# Minibinder variants against bacterial RuvC

Target sequence: MRTGYGIVDVRGNAVAPVAWGVIRTERDGSFPDRLHTIHRELSELILLHRPTEAAVEKVFLAKNASSALKLGQARGAAIVACRAHGLAVHEYSAREIKSAATGYGAAPKEQVAGMVARLLGIREPVPEDASDALAMAFCRAVTRDLG

Starting binder sequence: LIIIIALGFSYNPNGASASDADDVTGVHPAITARERERERERNRPTPEHYRPLIRKTLRTQREFHEELVREDPNGPAARALARVRALEAQ

Here is the predicted structure of the unmutated complex.
Amino acid sequence: MRTGYGIVDVRGNAVAPVAWGVIRTERDGSFPDRLHTIHRELSELILLHRPTEAAVEKVFLAKNASSALKLGQARGAAIVACRAHGLAVHEYSAREIKSAATGYGAAPKEQVAGMVARLLGIREPVPEDASDALAMAFCRAVTRDLG
Amino acid sequence: LIIIIALGFSYNPNGASASDADDVTGVHPAITARERERERERNRPTPEHYRPLIRKTLRTQREFHEELVREDPNGPAARALARVRALEAQ
């Protein structure tokens, strides 16, 4: 199980990257330990970077119930970490995220990743899960209620 | 200054190990927390500041899709380009 994170700031007419990465729990022991790792590492990131808001992907029904339950539990651990630090939590669908990044809600993931890197000015390779999280952070930045 | 953390979750039911690419992290080193605080005081966003962000985003999206259309005129980029151009005209 992996938790991608992306942190951006909104500065005037630009969205700038702050940090990104992947919280990996695949090598941790029990599933409760994996949830604890997500919560702990998110809390550390929040304390280090001091975000003012959080965004998470809306949960889609997975193809099998076991995967859906595990994703929901991981998402719950992450939301609790955000709320423990007072962050409002905003939710976006995959379609909303793709549309905000590329202008097209059904865009292939590779095009979304390429666009996000261009929009944020990131020249380094970005892991898929981190790129997805950065796309979501960008989506929040441009879909805030600005009128 | 608005700082957003976003979180995505993925599960690999096949149990495959994460690749070495998943270990890559990025920290953008240009600005410290103190410098971000000072920039927040100087550059507090207003509604007028966010309008140029949207226009810059649409321009970047248009240019990107124009490149993709040159490579694959029948792909989804053509529809995306038309939609972005319509939004730019508003």
């Amino acid at each position: 199980m992996r938790t991608g994170y992306g942190i951006v700031d909104v500065r005037g007419n630009a969205v700038a990257p702050v940090a990104w990465g992947v919280i990996r729990t695949e090598r941790d022991g029990s599933f409760p330990d994996r949830l604890h790792t997500i919560h702990r590492e998110l809390s550390e990131l929040i304390l280090l970077h001091r975000p003012t808001e959080a965004a998470v992907e809306k949960v889609f029904l997975a193809k099998n119930a076991s995967s859906a339950l595990k994703l929901g539990q991981a998402r719950g651990a992450a939301i609790v970490a955000c709320r423990a630090h007072g962050l409002a939590v905003h939710e976006y669908s995959a379609r909303e995220i793709k549309s905000a990044a590329t202008g097209y809600g059904a865009a292939p993931k590779e095009q979304v990743a390429g666009m996000v890197a261009r929009l944020l000015g990131i020249r380094e390779p970005v892991p898929e899960d981190a790129s997805d999280a950065l796309a979501m952070a960008f989506c929040r930045a441009v879909t805030r209620d600005l009128g | 200054l608005i700082i957003i953390i976003a979180l995505g979750f993925s599960y690999n039911p096949n149990g495959a190990s994460a690749s070495d690419a998943d270990d890559v992290t990025g920290v953008h080193p240009a600005i410290t927390a103190r410098e971000r605080e000072r920039e927040r005081e100087r550059n507090r966003p207003t509604p007028e500041h966010y309008r140029p962000l949207i226009r810059k985003t649409l321009r970047t999206q248009r240019e990107f899709h124009e490149e993709l259309v040159r490579e694959d005129p029948n792909g989804p980029a053509a529809r995306a380009l038309a939609r972005v151009r319509a939004l730019e005209a508003q």

The target is RuvC, the bacterial endonuclease that resolves Holliday junctions. The 90-residue binder lays a largely hydrophobic strand between target segments R2–V10 and T52–A55. Its second helix runs from target G12 toward M115 and R118, and its third reaches target Y104. Every structure and outcome here comes from computation, with nothing measured in an assay.

All mutations are in the binder, and target residues are labelled as such.

## The strand and the flanking helices

I3V is predicted to be neutral relative to the start. Both side chains lie against target D9 and P51, and the strand keeps its backbone hydrogen bonds to target T52 and E53. Valine is also β-branched, which probably makes it an easy substitute. The start remains the best design so far.

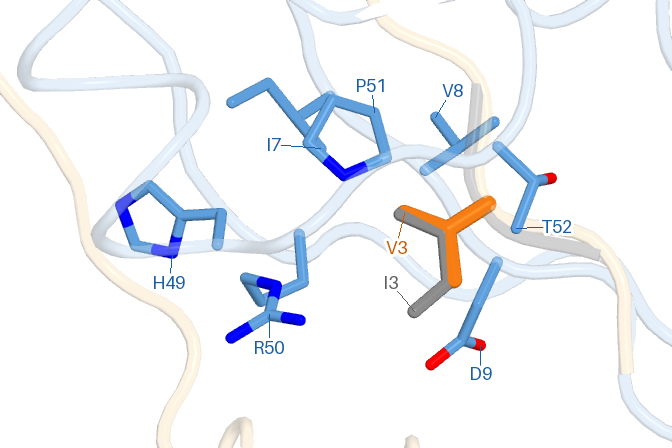
I3V beside target D9, P51 and T52, with the old side chain gray, the new one orange and target residues blue. Here and below, any dashes link polar atoms that lie close in one sampled model; the discussion ignores those that don't recur across predictions.

H49D+F64Y+H65L leaves predicted binding unchanged and is not kept. In the starting second helix, H49 touches target G12, F64 covers target G114, M115 and R118, and H65 hydrogen-bonds to the backbone of target T102. The replacements cannot be placed reliably, so their contacts are unknown.

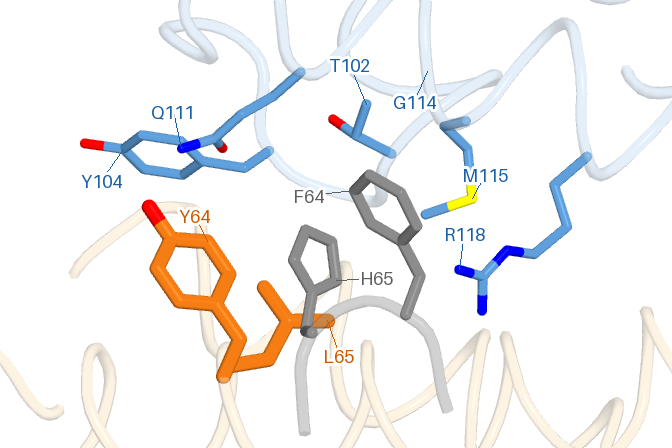
F64Y and H65L, laid onto the earlier design's pose, near target T102, M115 and R118.

With A18T, computed binding holds level. This loop alanine only grazes target R2 and R24, and threonine grazes just the latter, so its hydroxyl seems to find little use. A18 stays.

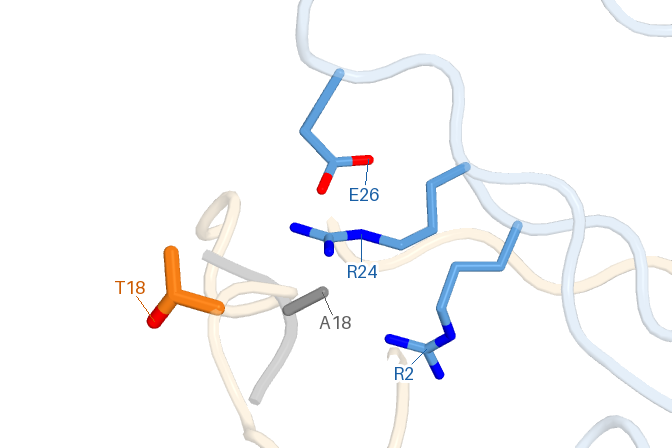
A18T near target R2, R24 and E26.

R79K is predicted to be harmless, though no improvement. Arginine in the third helix rests on target Y104 and hydrogen-bonds to it, whereas lysine makes no lasting contact. That interaction appears dispensable, and the start is retained.

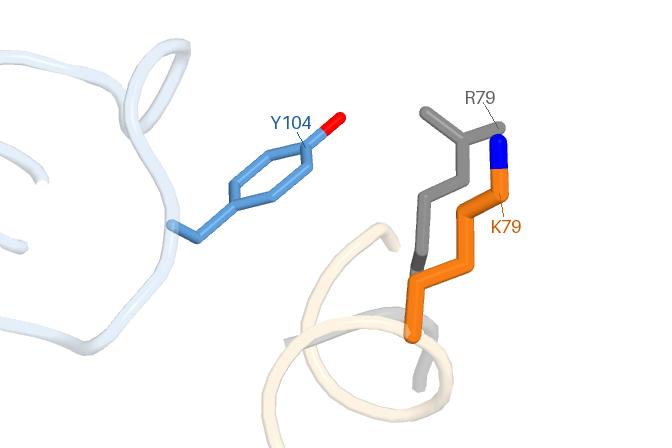
R79K beside target Y104.

## The strand and its surroundings

Computed binding goes up with I3V+S10A+H49D, which becomes the best design so far. V3 keeps its backbone pairing but leaves target D9, and A10 gives up serine's hydrogen bond to target D129. D49 touches target N13 as well as G12, while nearby binder residues P45 and Y50 pick up target V10 and V142, respectively. Aspartate often suits the start of a helix and may help seat this region, but no single mutation can be credited.

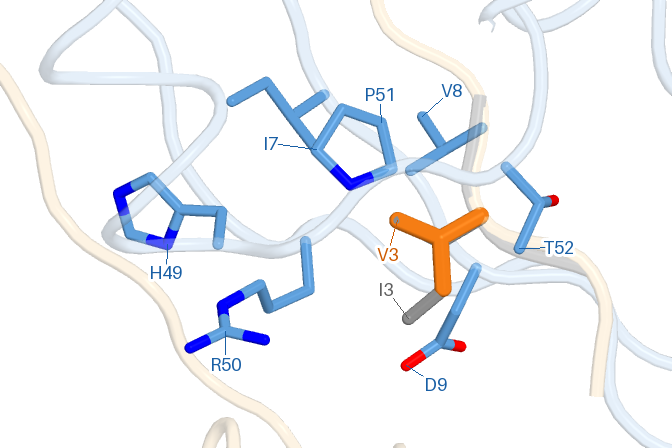
I3V, one of the three mutations, near target D9, P51 and T52.

V3L+P45T+E67R is predicted to be strongly deleterious and is dropped. Beforehand, V3 sits on target P51, loop residue P45 on target V10, and E67 in the second helix forms a salt bridge with target R118. The new arrangement is uncertain. Reversing a charge beside arginine could cause repulsion, and leucine favors strands less than valine does, but these effects cannot be separated.

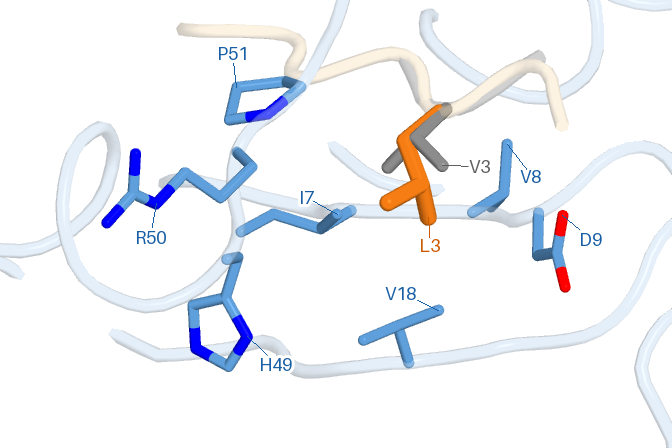
V3L among target I7, D9 and P51.

The reversion A10S is predicted to be neutral. Serine restores the hydrogen bond to target D129, and the backbone stays paired with target R2. Alanine therefore seems unnecessary for the earlier gain, though it remains in the best design so far.

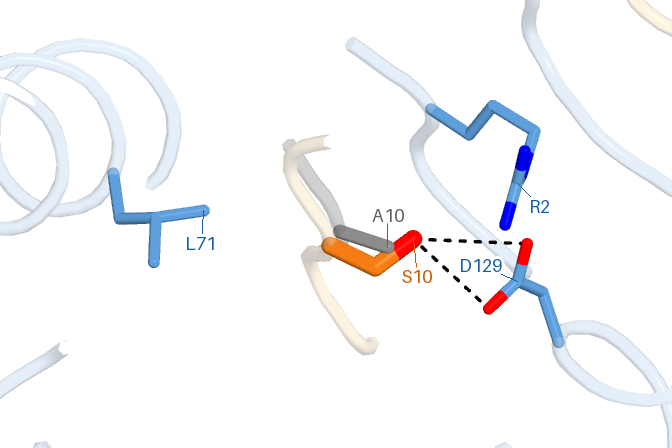
A10S with target R2, L71 and D129.

Predicted binding is unchanged by L1Y, so leucine is carried forward. At the binder's N-terminus, both residues lean on target D9 and R11, and the larger ring apparently offers this charged pair nothing extra. Far away, binder R79 regains a hydrogen bond to target Y104.

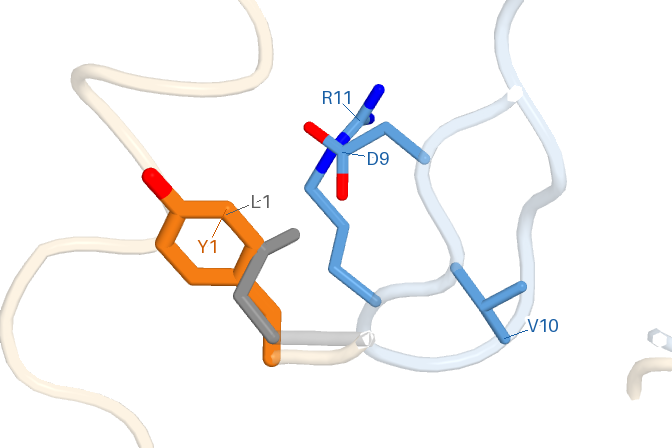
L1Y next to target D9, V10 and R11.

## Helix contacts with the target's loops

A80G is expected to help, and the design becomes the best so far. Removing the methyl group from this third-helix position leaves only a glancing contact with target Y104, while neighboring binder R79 gains its hydrogen bond to that tyrosine. Glycine may give the ring room to settle. However, the same bond appears with the neutral A10S and L1Y, so it is an incomplete explanation.

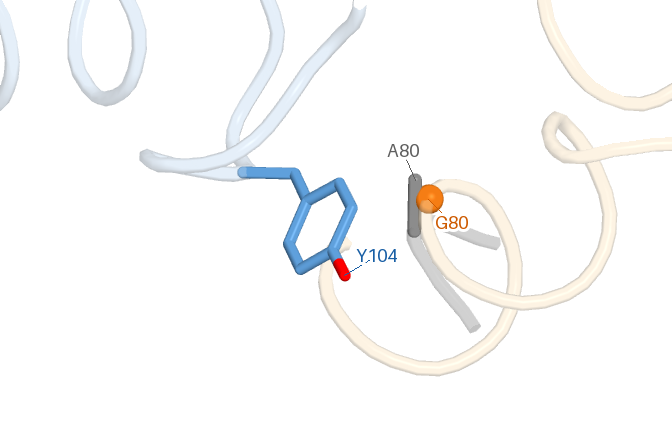
A80G facing target Y104.

P52E improves predicted binding and is carried forward. Proline and glutamate both touch target N13. Elsewhere, binder I2 gains contact with target V10, and binder E37 loses a salt bridge to target R50. These changes give no clear cause, but glutamate supplies the backbone NH that proline lacks and may steady the second helix.

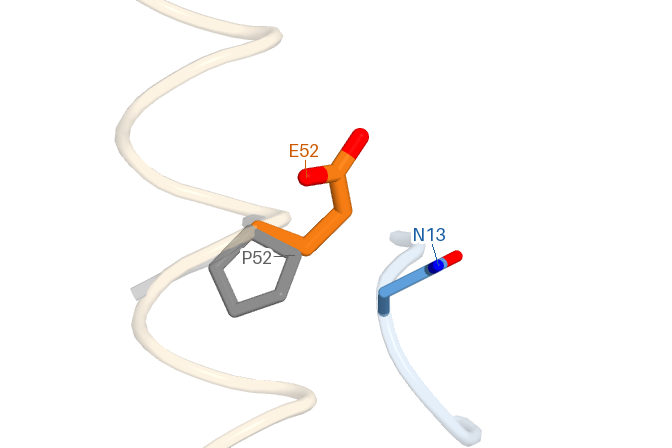
P52E beside target N13.

Computed binding goes down sharply with Y11A+L53P+G80D, which is discarded. Just past the strand, Y11 normally contacts target M1, S67, K70 and L71. L53 nestles against target N13, A14, V15 and V142, and G80 brushes target Y104. No dependable structure emerges for the new design. Losing two large side chains and putting proline within a helix are plausible causes, though their shares are unknown.

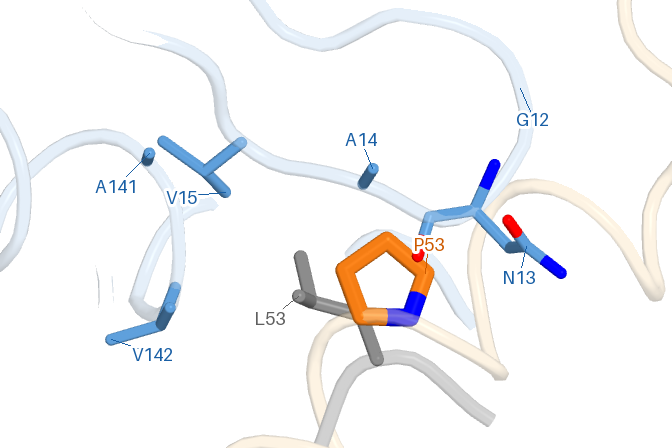
L53P among target N13, A14, V15 and V142.

## The binder's loops and adjoining contacts

S19D+A21W+R83S is predicted to be neutral and is not adopted. Loop positions 19 and 21 make no persistent target contact before or after, despite tryptophan's size. In the third helix, R83 skims target G103, whereas S83 hydrogen-bonds to its backbone and touches target Y104. Losses elsewhere, including binder Y11's contact with target K70, may offset this.

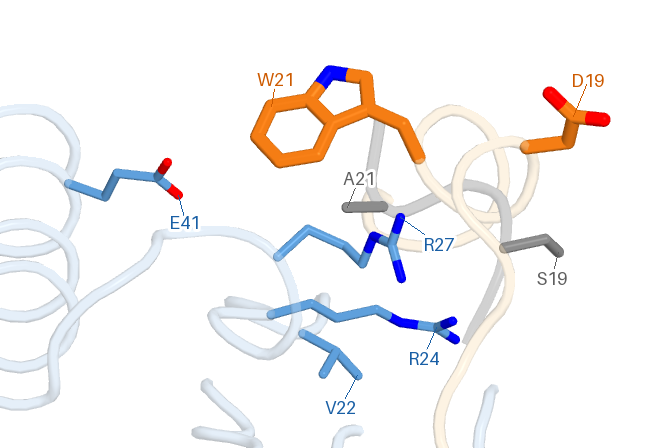
A21W and S19D near target V22, R24, R27 and E41.

D49P is expected to hurt, so aspartate stays. Proline loses the contacts with target G12 and N13. Binder P45 also leaves target V10, and binder K56 loses its hydrogen bond to target N13. The rigid ring may alter how the start of the second helix meets this turn.

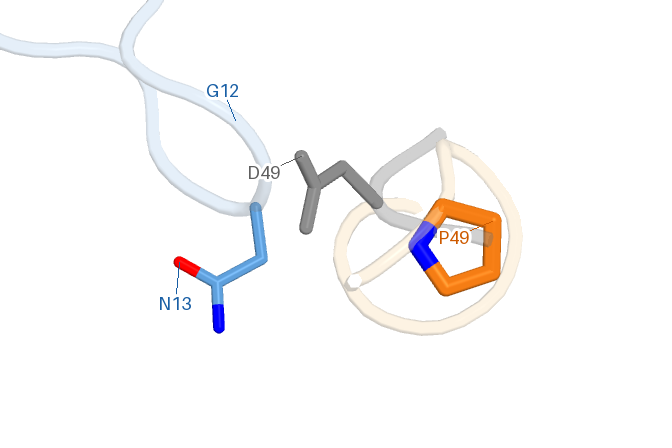
D49P at target G12 and N13.

F9L+G26D+H28R makes no clear difference to computed binding and is set aside. In the strand, leucine preserves phenylalanine's contacts with target T3, A74 and R75 but not A78. Loop positions 26 and 28 lose their backbone bonds to target W20 and V18 and now merely skim target H49 and L48. This suggests that the loop pairing is not essential.

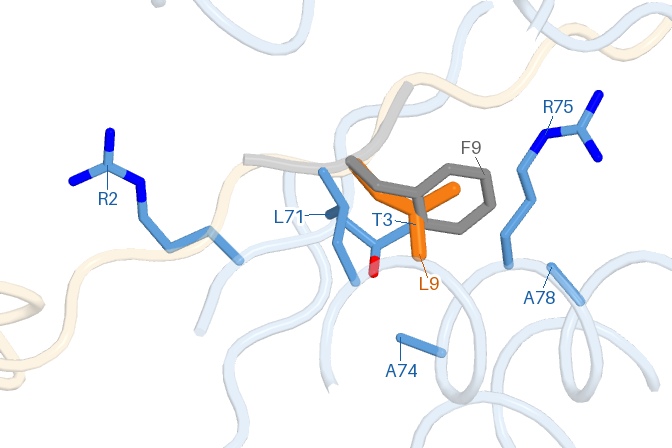
F9L among target T3, A74, R75 and A78.

## The N-terminus and the middle of the second helix

Predicted binding is greatly improved by L1S, giving the best design so far. Leucine simply rests against target D9 and R11, whereas serine hydrogen-bonds to the aspartate and still touches the arginine. A hydroxyl close to the backbone probably suits this charged surface, since tyrosine's more distant one makes no such bond. Other contacts also change, with binder P45 reaching target G12 and binder G26 releasing target W20, so the new bond may not be the whole cause.

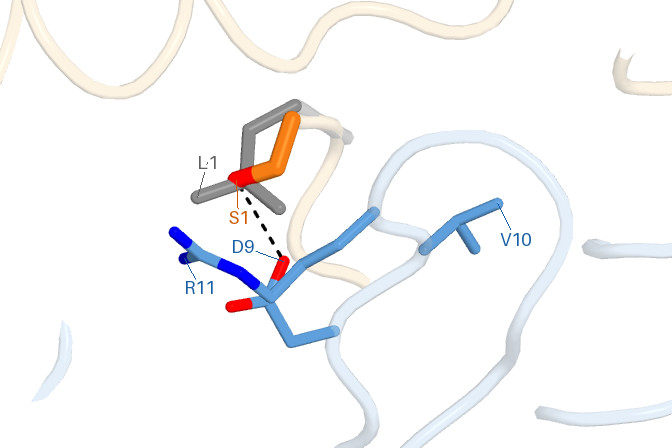
L1S next to target D9, V10 and R11.

Q61T is predicted to be very harmful and is rejected. Glutamine reaches from the second helix to hydrogen-bond with the backbone of target A100 and A101, while lying against target T102 and M115. Threonine keeps only target T102, and the binder shifts, losing contacts with target G12, R50 and R144. The shorter side chain probably cannot span the gap, and its β-branching is less suited to a helix.

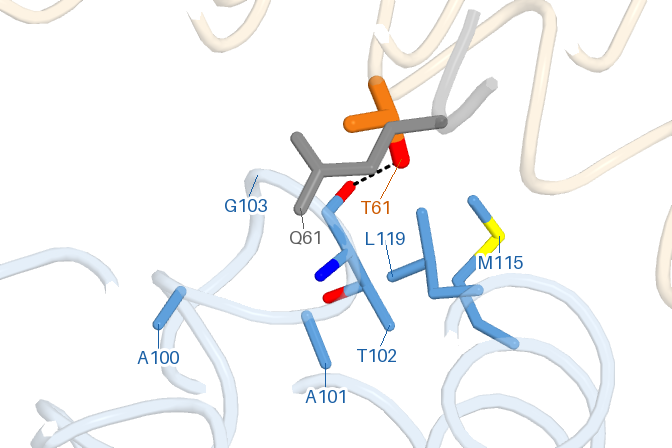
Q61T with target A100, A101, T102 and M115.

## The whole interface

The best design overall is L1S+I3V+S10A+H49D+P52E+A80G, with predicted binding far better than that of the start.

Final binder sequence: SIVIIALGFAYNPNGASASDADDVTGVHPAITARERERERERNRPTPEDYRELIRKTLRTQREFHEELVREDPNGPAARGLARVRALEAQ

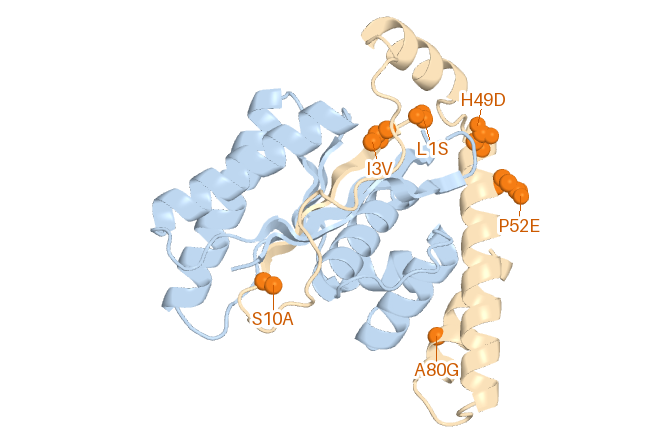
The final complex, with the target pale blue, the binder pale orange and side chains that differ from the start as orange spheres.

The predictions favor a binder whose strand, positions 2–10, pairs with the target backbone on both sides. Hydrophobic side chains line it, although I2, I4, I5 and L7 are never varied here. Position 3 accepts isoleucine or valine, position 10 serine or alanine, and position 9 phenylalanine or, in one combined design, leucine.

Among polar contacts, the predictions most clearly favor a small hydrogen-bond donor at position 1 for target D9, and glutamine at 61 to reach the backbone of target A100 and A101. Near target N13 they prefer aspartate at 49 and glutamate at 52 to proline, and beside target Y104 they prefer glycine to alanine at 80. The mutations tried in loop positions 18–28 bring no predicted gain.

The clearest things to avoid are shortening Q61 and placing proline at 49 or 52. With less certainty, because the evidence comes from combined mutations, the predictions also favor keeping β-branching at 3, an aromatic ring at 11, proline at 45, leucine at 53 and a negative charge at 67 opposite target R118.